# Antibody swaps against a manganese transport regulator

The target was the manganese transport regulator of *Ruminiclostridium cellobioparum*. Its site consisted mostly of loops, with a few helical residues alongside.

Target sequence: MSCLIDKKLNAASEDYLKAVYHFSQKSEFVRSADIAAFLGVTKPSVHHAMEVLQEAGLVIKPLYGEISLTEEGHRFAEVVVCKHNLLKKLLISLQVDEETAEQDACRMEHIVSDETLSHLLYHFRGGQC

Starting antibody Fv: VH: EVQLVESGGGLVQPGGSLRLSCAASGFTFSDYPMHWVRQATGKGLEWVSGIFDDGRIAYPDSVKGRFTISRENAKNSLYLQMNSLRAGDTAVYYCARVNDTPDDSIDAMDVWGQGTTVTVSS VL: DIQMTQSPSTLSASVGDRVTITCRASQSVEKFLAWYQQKPGKAPKLLIYKASNLLSGVPSRFSGSGSGTEFTLTISSLQPDDFATYYCKQWLSLVTFGQGTKVEIK

Structure prediction before any mutation:
């Protein structure tokens, strides 16, 4: 799987995108209130973040109401989730406890390049994973 | 019973001002986005303003700078201040609620008032 | 701004007829489209939201379809209560309504 990312997003915007992706697994349309509750932020903060994601072509944000992912937003979110899961599995295989592995994977997923990740996976391929 | 009742319409000269009110009942007013929509006699519907549950406000270019939407949640009331009125603003003005409930997220104007008439004429 | 164009502007039909009304957007509105019914002297009434979802309490003879730039409202078997004017509305970018389609008794 290629995790090549050519769009510039900060870590906060990627976390918002992951939240939209999370709720989109259950419904095509995603409520801002659900994102706000999930991330522990305000509705105006969610509105601002969705504007950033819309400018990046990753969500469709109507004037009001529910939000949806674009095809590109879905692909980008899958890349971020893929990185998260692979990094978490790597950390668990190094005997990092699950809570710490989750927290560290959440931070690492925003900064680890596709090249670095592919080399990490190759190094540990014959082990667990 | 969910109800919206508009008031404040009347006859006004070009360049004049009017303030429309919309009284809401039967629901938790502060939870809902609210809109004003107008309709000239024999014509279609035209959106003129929205105020949203996240505090945002929006207008089309045709009224921007002349109309101001506001709400008083404590009074269950929506307002439209209309300044610099023109003949083209003559219409029936409706207030409408957008339904945005967790189990039934419609995102459309599901409840409308009966309308109040604004006539702009010399 | 996104313009919404309905066709036809007026439609004559008999009770029992299948009626189809088309709404075309000047650019994609995805599925952010609703259909409203309005009778003379009354406020509009919501029928269909998010292109294809029937509002609770609206008869099942009404249906909506489409996404992007072309949408249809269909009444499978026209009833006397259905003679009215129908509007589409988008809310992706500002809010705009179509010009309306009047369904009249033949």
């Amino acid at each position: 799987m290629s995790c090549l990312i050519d769009k510039k997003l900060n870590a906060a915007s990627e976390d918002y995108l992951k939240a939209v992706y999370h709720f989109s697994q259950k419904s095509e349309f995603v409520r801002s209130a659900d994102i706000a509750a999930f991330l522990g932020v305000t509705k105006p903060s969610v509105h601002h973040a969705m504007e950033v994601l819309q400018e990046a072509g990753l969500v469709i944000k109507p004037l009001y109401g529910e939000i949806s992912l674009t095809e590109e937003g879905h692909r980008f979110a899958e890349v971020v989730v893929c990185k998260h899961n692979l990094l978490k599995k790597l950390l668990i295989s190094l005997q990092v406890d699950e809570e710490t592995a989750e927290q560290d994977a959440c931070r690492m997923e925003h900064i680890v390049s596709d090249e670095t990740l592919s080399h990490l996976l190759y190094h540990f391929r014959g082990g667990q994973c | 019973e969910v109800q919206l009742v508009e008031s404040g319409g009347g006859l006004v000269q070009p360049g004049g001002s009017l303030r429309l009110s919309c009284a809401a009942s039967g629901f938790t007013f502060s939870d809902y986005p609210m809109h004003w929509v107008r309709q000239a006699t024999g014509k279609g519907l035209e959106w003129v303003s929205g105020i949203f549950d996240d505090g945002r406000i929006a207008y089309p270019d045709s009224v921007k700078g002349r109309f101001t939407i506001s709400r008083e949640n404590a009074k269950n009331s929506l307002y439209l201040q209309m300044n610099s009125l023109r003949a083209g603003d003559t219409a029936v003005y409706y207030c409408a609620r957008v339904n945005d409930t967790p189990d039934d997220s419609i995102d459309a104007m599901d409840v409308w008032g009966q309308g109040t008439t604004v006539t702009v004429s010399s | 701004d996104i313009q919404m164009t309905q066709s036809p502007s007026t439609l004559s039909a008999s009770v029992g007829d299948r009626v189809t009304i088309t709404c075309r957007a000047s650019q994609s509105v995805e599925k952010f489209l609703a259909w409203y019914q309005q009778k003379p002297g009354k406020a509009p009434k919501l029928l269909i939201y998010k292109a294809s979802n029937l509002l609770s309490g609206v008869p099942s003879r009404f249906s909506g379809s489409g996404s992007g730039t072309e949408f249809t409202l269909t009444i499978s078997s026209l009833q006397p209560d259905d003679f009215a004017t129908y509007y589409c509305k988008q809310w992706l970018s500002l809010v705009t309504f179509g010009q309306g389609t009047k369904v009249e008794i033949k």

Antibody residues carry H: (heavy) or L: (light) and are numbered sequentially along each chain; unprefixed residues belong to the target. All structures and binding outcomes here were computed, not measured.

At the start, the antibody surrounded the loop from Ile60 to Glu66, with aromatic side chains gathered around Leu63 and Tyr64. It also reached Phe29, Arg31, Lys43 and His47. Each trial was compared with the reference, the best design up to that point.

## Trial 1: H:Arg56→Asn/L:Lys50→Tyr

Per the model, these swaps probably impaired recognition severely. H:Arg56 had hydrogen-bonded to His47 and the Leu63 backbone, while L:Lys50 had lain against Phe29 and formed a salt bridge with Glu66. Asparagine is shorter and tyrosine uncharged, so either could have cost an anchor, but no reliable pose emerged.

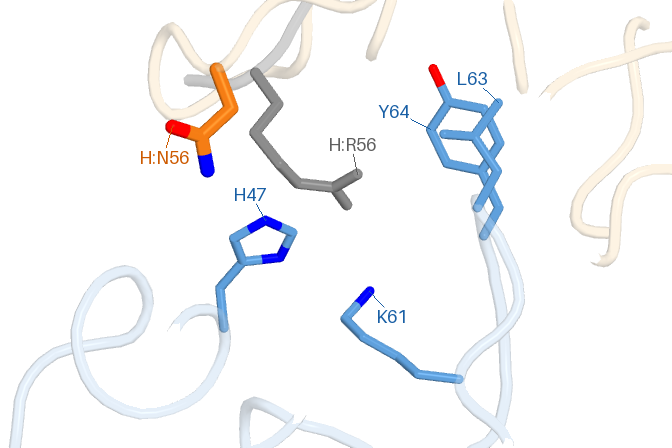
H:Arg56→Asn, with the old side chain gray, the new one orange, and target His47, Lys61, Leu63 and Tyr64 blue. Here and below, any dashes link polar atoms that lie close in one sampled model; the text counts only contacts that most of the models share.

## Trial 2: L:Glu30→Val/L:Phe32→Leu

The prediction for this pair: probable impairment. Both original residues had touched Ile60, and the L:Phe32 ring had also met Phe29 and Pro62. Leucine may have covered that hydrophobic patch less well, though the mutant could not be placed with confidence.

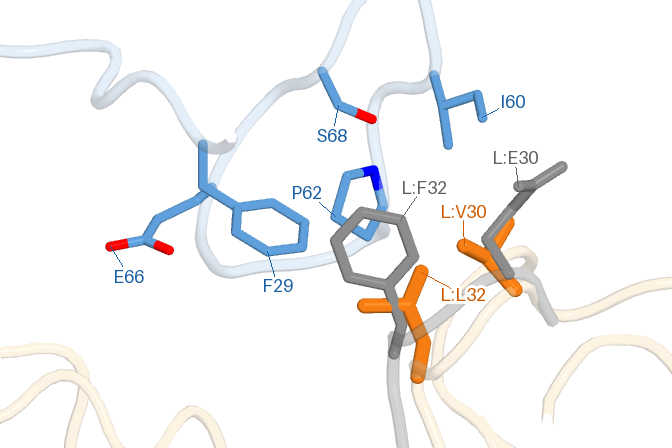
L:Phe32→Leu and L:Glu30→Val near target Phe29, Ile60 and Pro62.

## Trial 3: H:Val98→Gly/L:Leu92→Ile

This mutant looked like a large step backward in the model. H:Val98 had rested against Tyr64, and L:Leu92 had contacted Pro62 while bonding backbone to backbone with Leu63. Glycine plausibly removed support for Tyr64, but the pose was uncertain and the swaps' effects could not be separated.

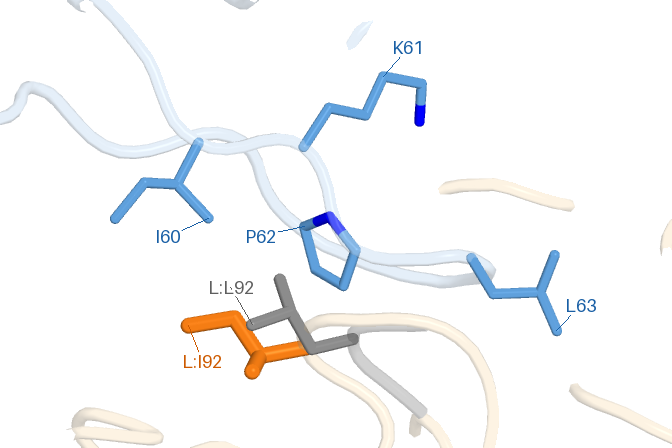
L:Leu92→Ile beside target Ile60 through Leu63.

## Trial 4: H:Ser105→Arg/L:Leu92→Glu

According to the model, these swaps probably weakened recognition. H:Ser105 had hydrogen-bonded to Glu66. Arginine offered a complementary charge but much more bulk, and glutamate put a charge where leucine had met nonpolar Pro62. With no dependable pose, either mismatch remained conjecture.

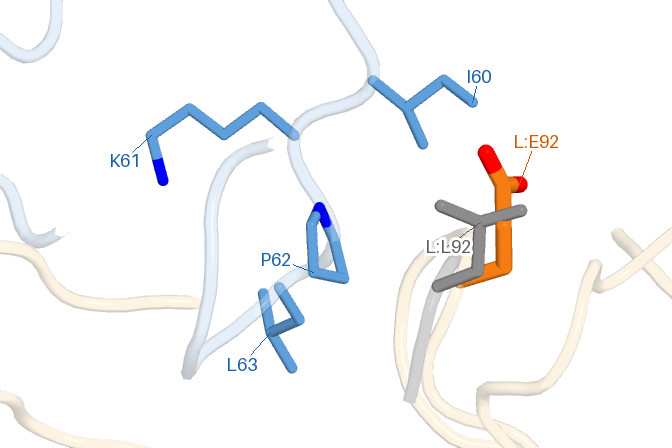
L:Leu92→Glu beside target Ile60 through Leu63.

## Trial 5: H:Arg56→Leu/H:Asp100→Tyr

The computed verdict on this pair: probable impairment. Leucine could not supply arginine's side-chain hydrogen bonds to His47 and Leu63. H:Asp100 had bonded to Arg31 through its backbone, which tyrosine could in principle preserve, but the new contacts were unresolved.

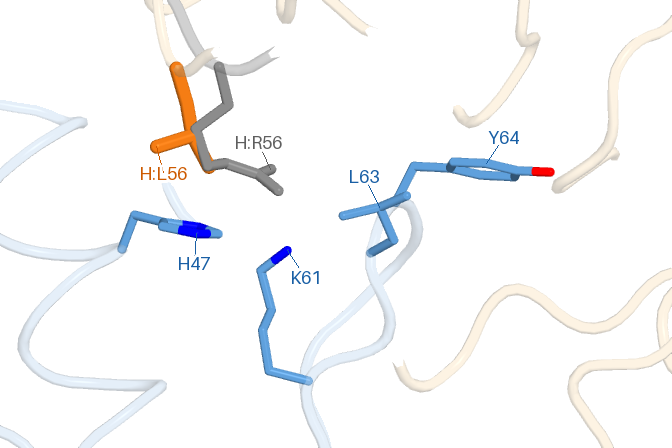
H:Arg56→Leu near target His47, Lys61 and Leu63.

## Trial 6: L:Phe32→Ile/L:Leu92→Phe

As modelled, this mutant looked like a major setback. Both original side chains had leaned on Pro62. Removing a ring at one position and adding one at the other may have spoiled that fit, though no trustworthy pose showed how.

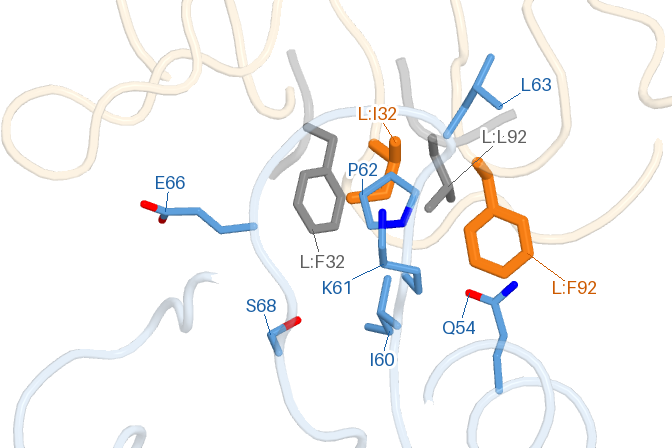
L:Leu92→Phe and L:Phe32→Ile around target Ile60, Pro62 and Leu63.

## Trial 7: L:Phe32→Tyr/L:Leu94→Asn

Per the model, these swaps probably enhanced recognition, and the mutant replaced the starting design as the reference. L:Tyr32 kept the ring contacts with Phe29, Ile60 and Pro62, adding hydrogen bonds to the Ser68 side chain and the backbones of Glu66 and Ser68. Position L:94 only grazed Leu63 before and after. The new hydroxyl was thus the likelier explanation, although it was not tested alone.

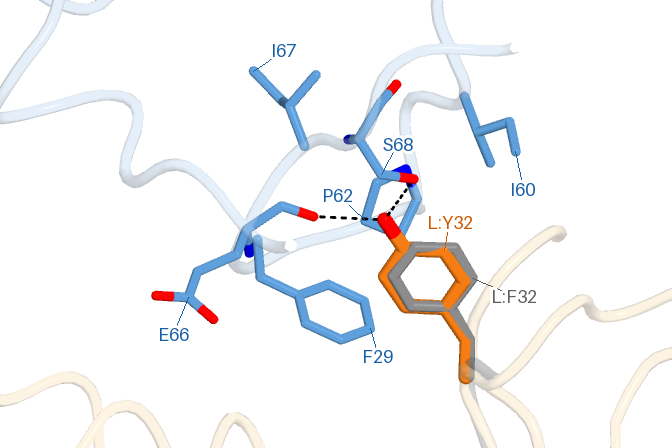
L:Phe32→Tyr among target Phe29, Ile60, Pro62, Glu66 and Ser68.

## Trial 8: H:Arg56→Thr/L:Tyr32→Ala

The predicted effect of these swaps: probable severe impairment. Alanine lacked both the ring and the hydroxyl of L:Tyr32, and threonine was presumably too short to span His47 and Leu63. The model found no convincing binding arrangement.

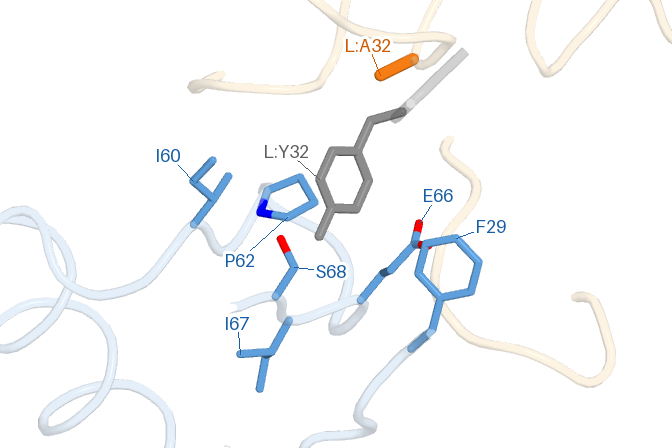
L:Tyr32→Ala among target Phe29, Ile60, Pro62 and Ser68.

## Trial 9: L:Leu92→Ile/L:Ser93→Thr

This mutant looked like an improvement in the model and became the reference. L:Ile92 kept leucine's contact with Pro62 and its backbone bond to Leu63. L:Thr93 brushed Leu63, where serine had made no lasting contact, and the salt bridge from H:Asp53 to Lys43 disappeared. These contacts did not explain the gain. Isoleucine's acceptance here did suggest that glycine had been the problem in trial 3.

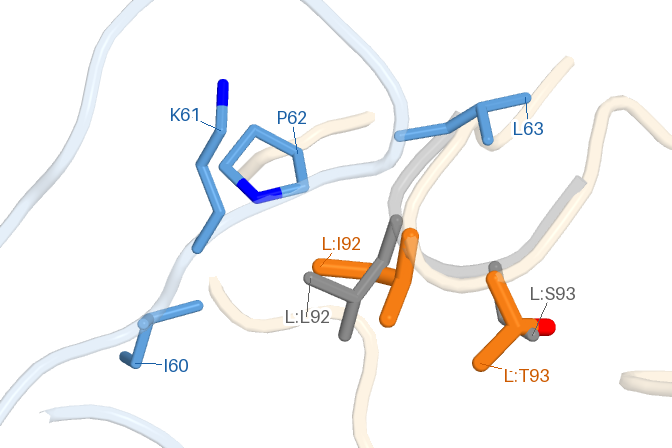
L:Leu92→Ile and L:Ser93→Thr beside target Pro62 and Leu63.

## Trial 10: H:Phe52→Leu/H:Arg56→Val

The model indicated that this pair probably impaired recognition. H:Leu52 still met Tyr64 but lost phenylalanine's contact with Leu63, and H:Val56 had no stable hold on the target. The H:Asp53 salt bridge to Lys43 returned, while H:Pro102 and H:Ser105 stopped packing against Arg31, as did L:Ile92 against Pro62. The smaller side chains seemed to loosen the wider interface.

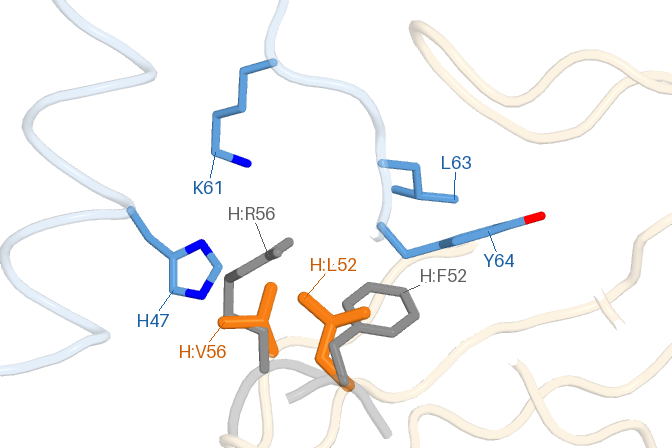
H:Arg56→Val and H:Phe52→Leu near target His47, Leu63 and Tyr64.

## Trial 11: H:Phe52→Met/H:Arg56→Leu

The forecast for these swaps: probable impairment, by a wide margin. H:Met52 preserved contact with both Leu63 and Tyr64, but H:Leu56 only skimmed His47 and made none of arginine's hydrogen bonds. Packing of H:Ser105 against Arg31 and L:Ile92 against Pro62 again vanished. Losing arginine was a plausible cause, though the contacts did not explain why this fared worse than trial 10.

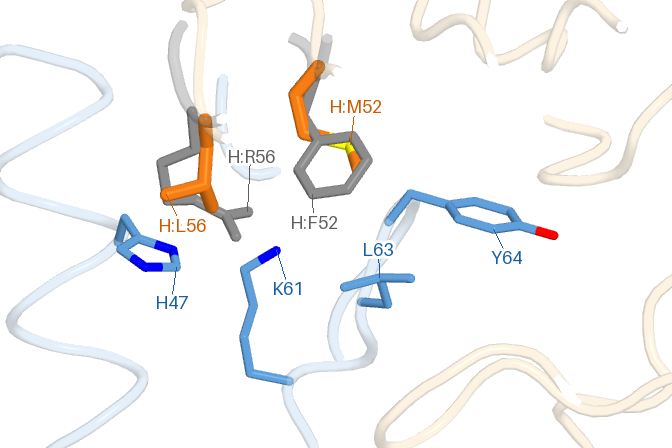
H:Arg56→Leu and H:Phe52→Met near target His47, Leu63 and Tyr64.

## Trial 12: H:Pro102→Trp/L:Lys50→Trp

In the prediction, this mutant looked like a long step backward. H:Pro102 had sat against Arg31, and L:Lys50 had engaged Phe29 and Glu66. As in trial 1, an aromatic replacement removed the charge that paired with Glu66. The tryptophans may also have crowded the site, but the pose was too uncertain to tell.

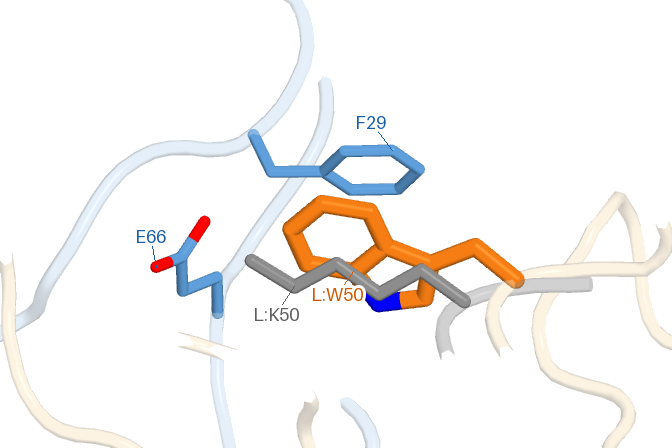
L:Lys50→Trp with target Phe29 and Glu66.

## Trial 13: H:Asp100→Tyr/L:Glu30→His

Per the model, these swaps probably enhanced recognition, and both entered the reference. H:Asp100 by then scarcely reached Arg31, whereas H:Tyr100 lay against Gly65 and Glu66 and hydrogen-bonded to the Ser32 backbone. L:His30 touched Ile60, as glutamate had. Arg31 gained hydrogen bonds with H:Ser105 and the H:Thr101 backbone but lost packing with H:Pro102 and H:Ser105, and H:Arg56 lost its hydrogen bond to His47.

A neutral ring plausibly suited the surroundings of acidic Glu66 better than aspartate, although neither swap was isolated. The result also cast suspicion on H:Arg56→Leu in trial 5.

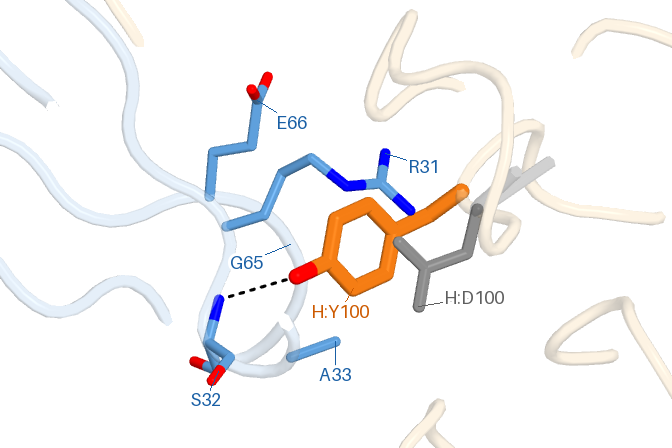
H:Asp100→Tyr among target Arg31, Ser32, Gly65 and Glu66.

## Trial 14: H:Asp54→Trp/H:Val98→Ala

The modelled result for this pair: a probable wash, leaving the reference unchanged. H:Trp54 spread over Lys43, Pro44 and His47, where aspartate had only grazed His47. H:Ala98 still contacted Tyr64, which gained a hydrogen bond with the H:Asp107 backbone. Either the added contacts were worth little, or trimming valine offset them.

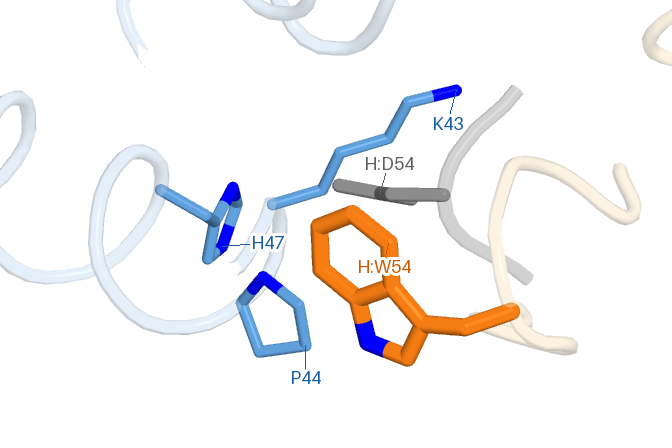
H:Asp54→Trp with target Lys43, Pro44 and His47.

## Trial 15: L:His30→Val/L:Thr93→Tyr

This mutant looked like a step backward in the model and was not kept. Valine touched Ile60 as histidine had, and tyrosine, like threonine, hardly met Leu63. The contacts left the decline unexplained.

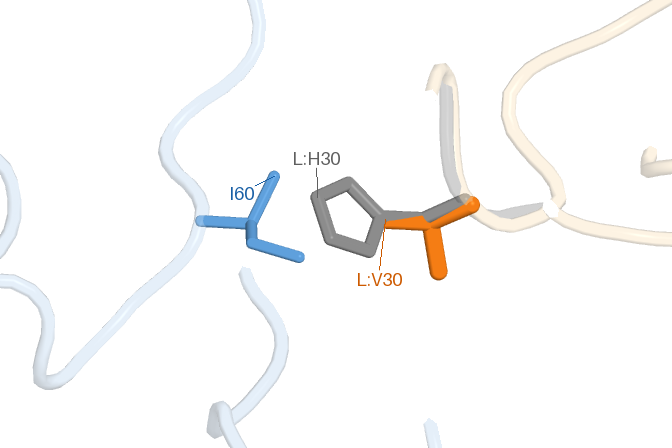
L:His30→Val beside target Ile60.

## The resulting design

The trial 13 design was the best overall, carrying H:Asp100→Tyr/L:Glu30→His/L:Phe32→Tyr/L:Leu92→Ile/L:Ser93→Thr/L:Leu94→Asn. It was predicted to be far better than the start, with moderate confidence in its interface.

Final sequence: VH: EVQLVESGGGLVQPGGSLRLSCAASGFTFSDYPMHWVRQATGKGLEWVSGIFDDGRIAYPDSVKGRFTISRENAKNSLYLQMNSLRAGDTAVYYCARVNYTPDDSIDAMDVWGQGTTVTVSS VL: DIQMTQSPSTLSASVGDRVTITCRASQSVHKYLAWYQQKPGKAPKLLIYKASNLLSGVPSRFSGSGSGTEFTLTISSLQPDDFATYYCKQWITNVTFGQGTKVEIK

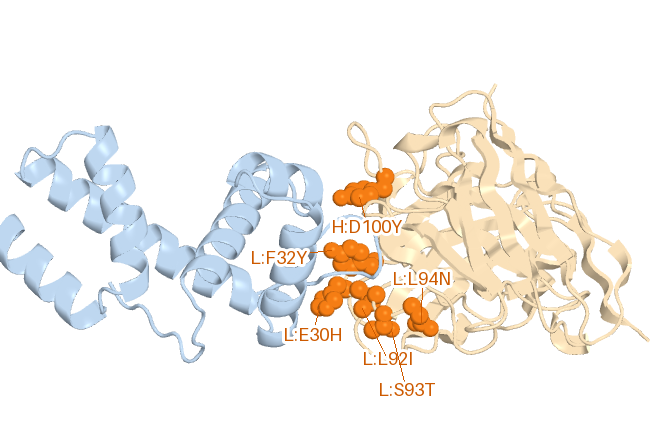
The final complex, with the target pale blue, the antibody pale orange, and side chains that differ from the start as orange spheres.

## What the target wanted

Because swaps came in pairs, preferences at single positions remained inferences. The predictions favored a close fit around Pro62, Leu63 and Tyr64, supplied by H:His35, H:Trp47, H:Phe52, H:Val98, L:Trp91 and L:Ile92. Beside this core, they favored tyrosines at L:32 and H:100, each combining ring packing with hydrogen bonding to the target backbone.

Long, basic side chains were also preferred: H:Arg56 reaching His47 and the Leu63 backbone despite nearby Lys61, and L:Lys50 pairing with Glu66. In the final model, L:Lys31 also paired with Glu28, and the third heavy-chain binding loop hydrogen-bonded to Arg31.

The predictions argued against replacing H:Arg56 or L:Lys50, losing the ring at L:32, or straying from leucine or isoleucine at L:92. Glycine at H:98 and valine at L:30 appeared only in poorer designs, and a larger contact patch at H:54 brought no evident benefit.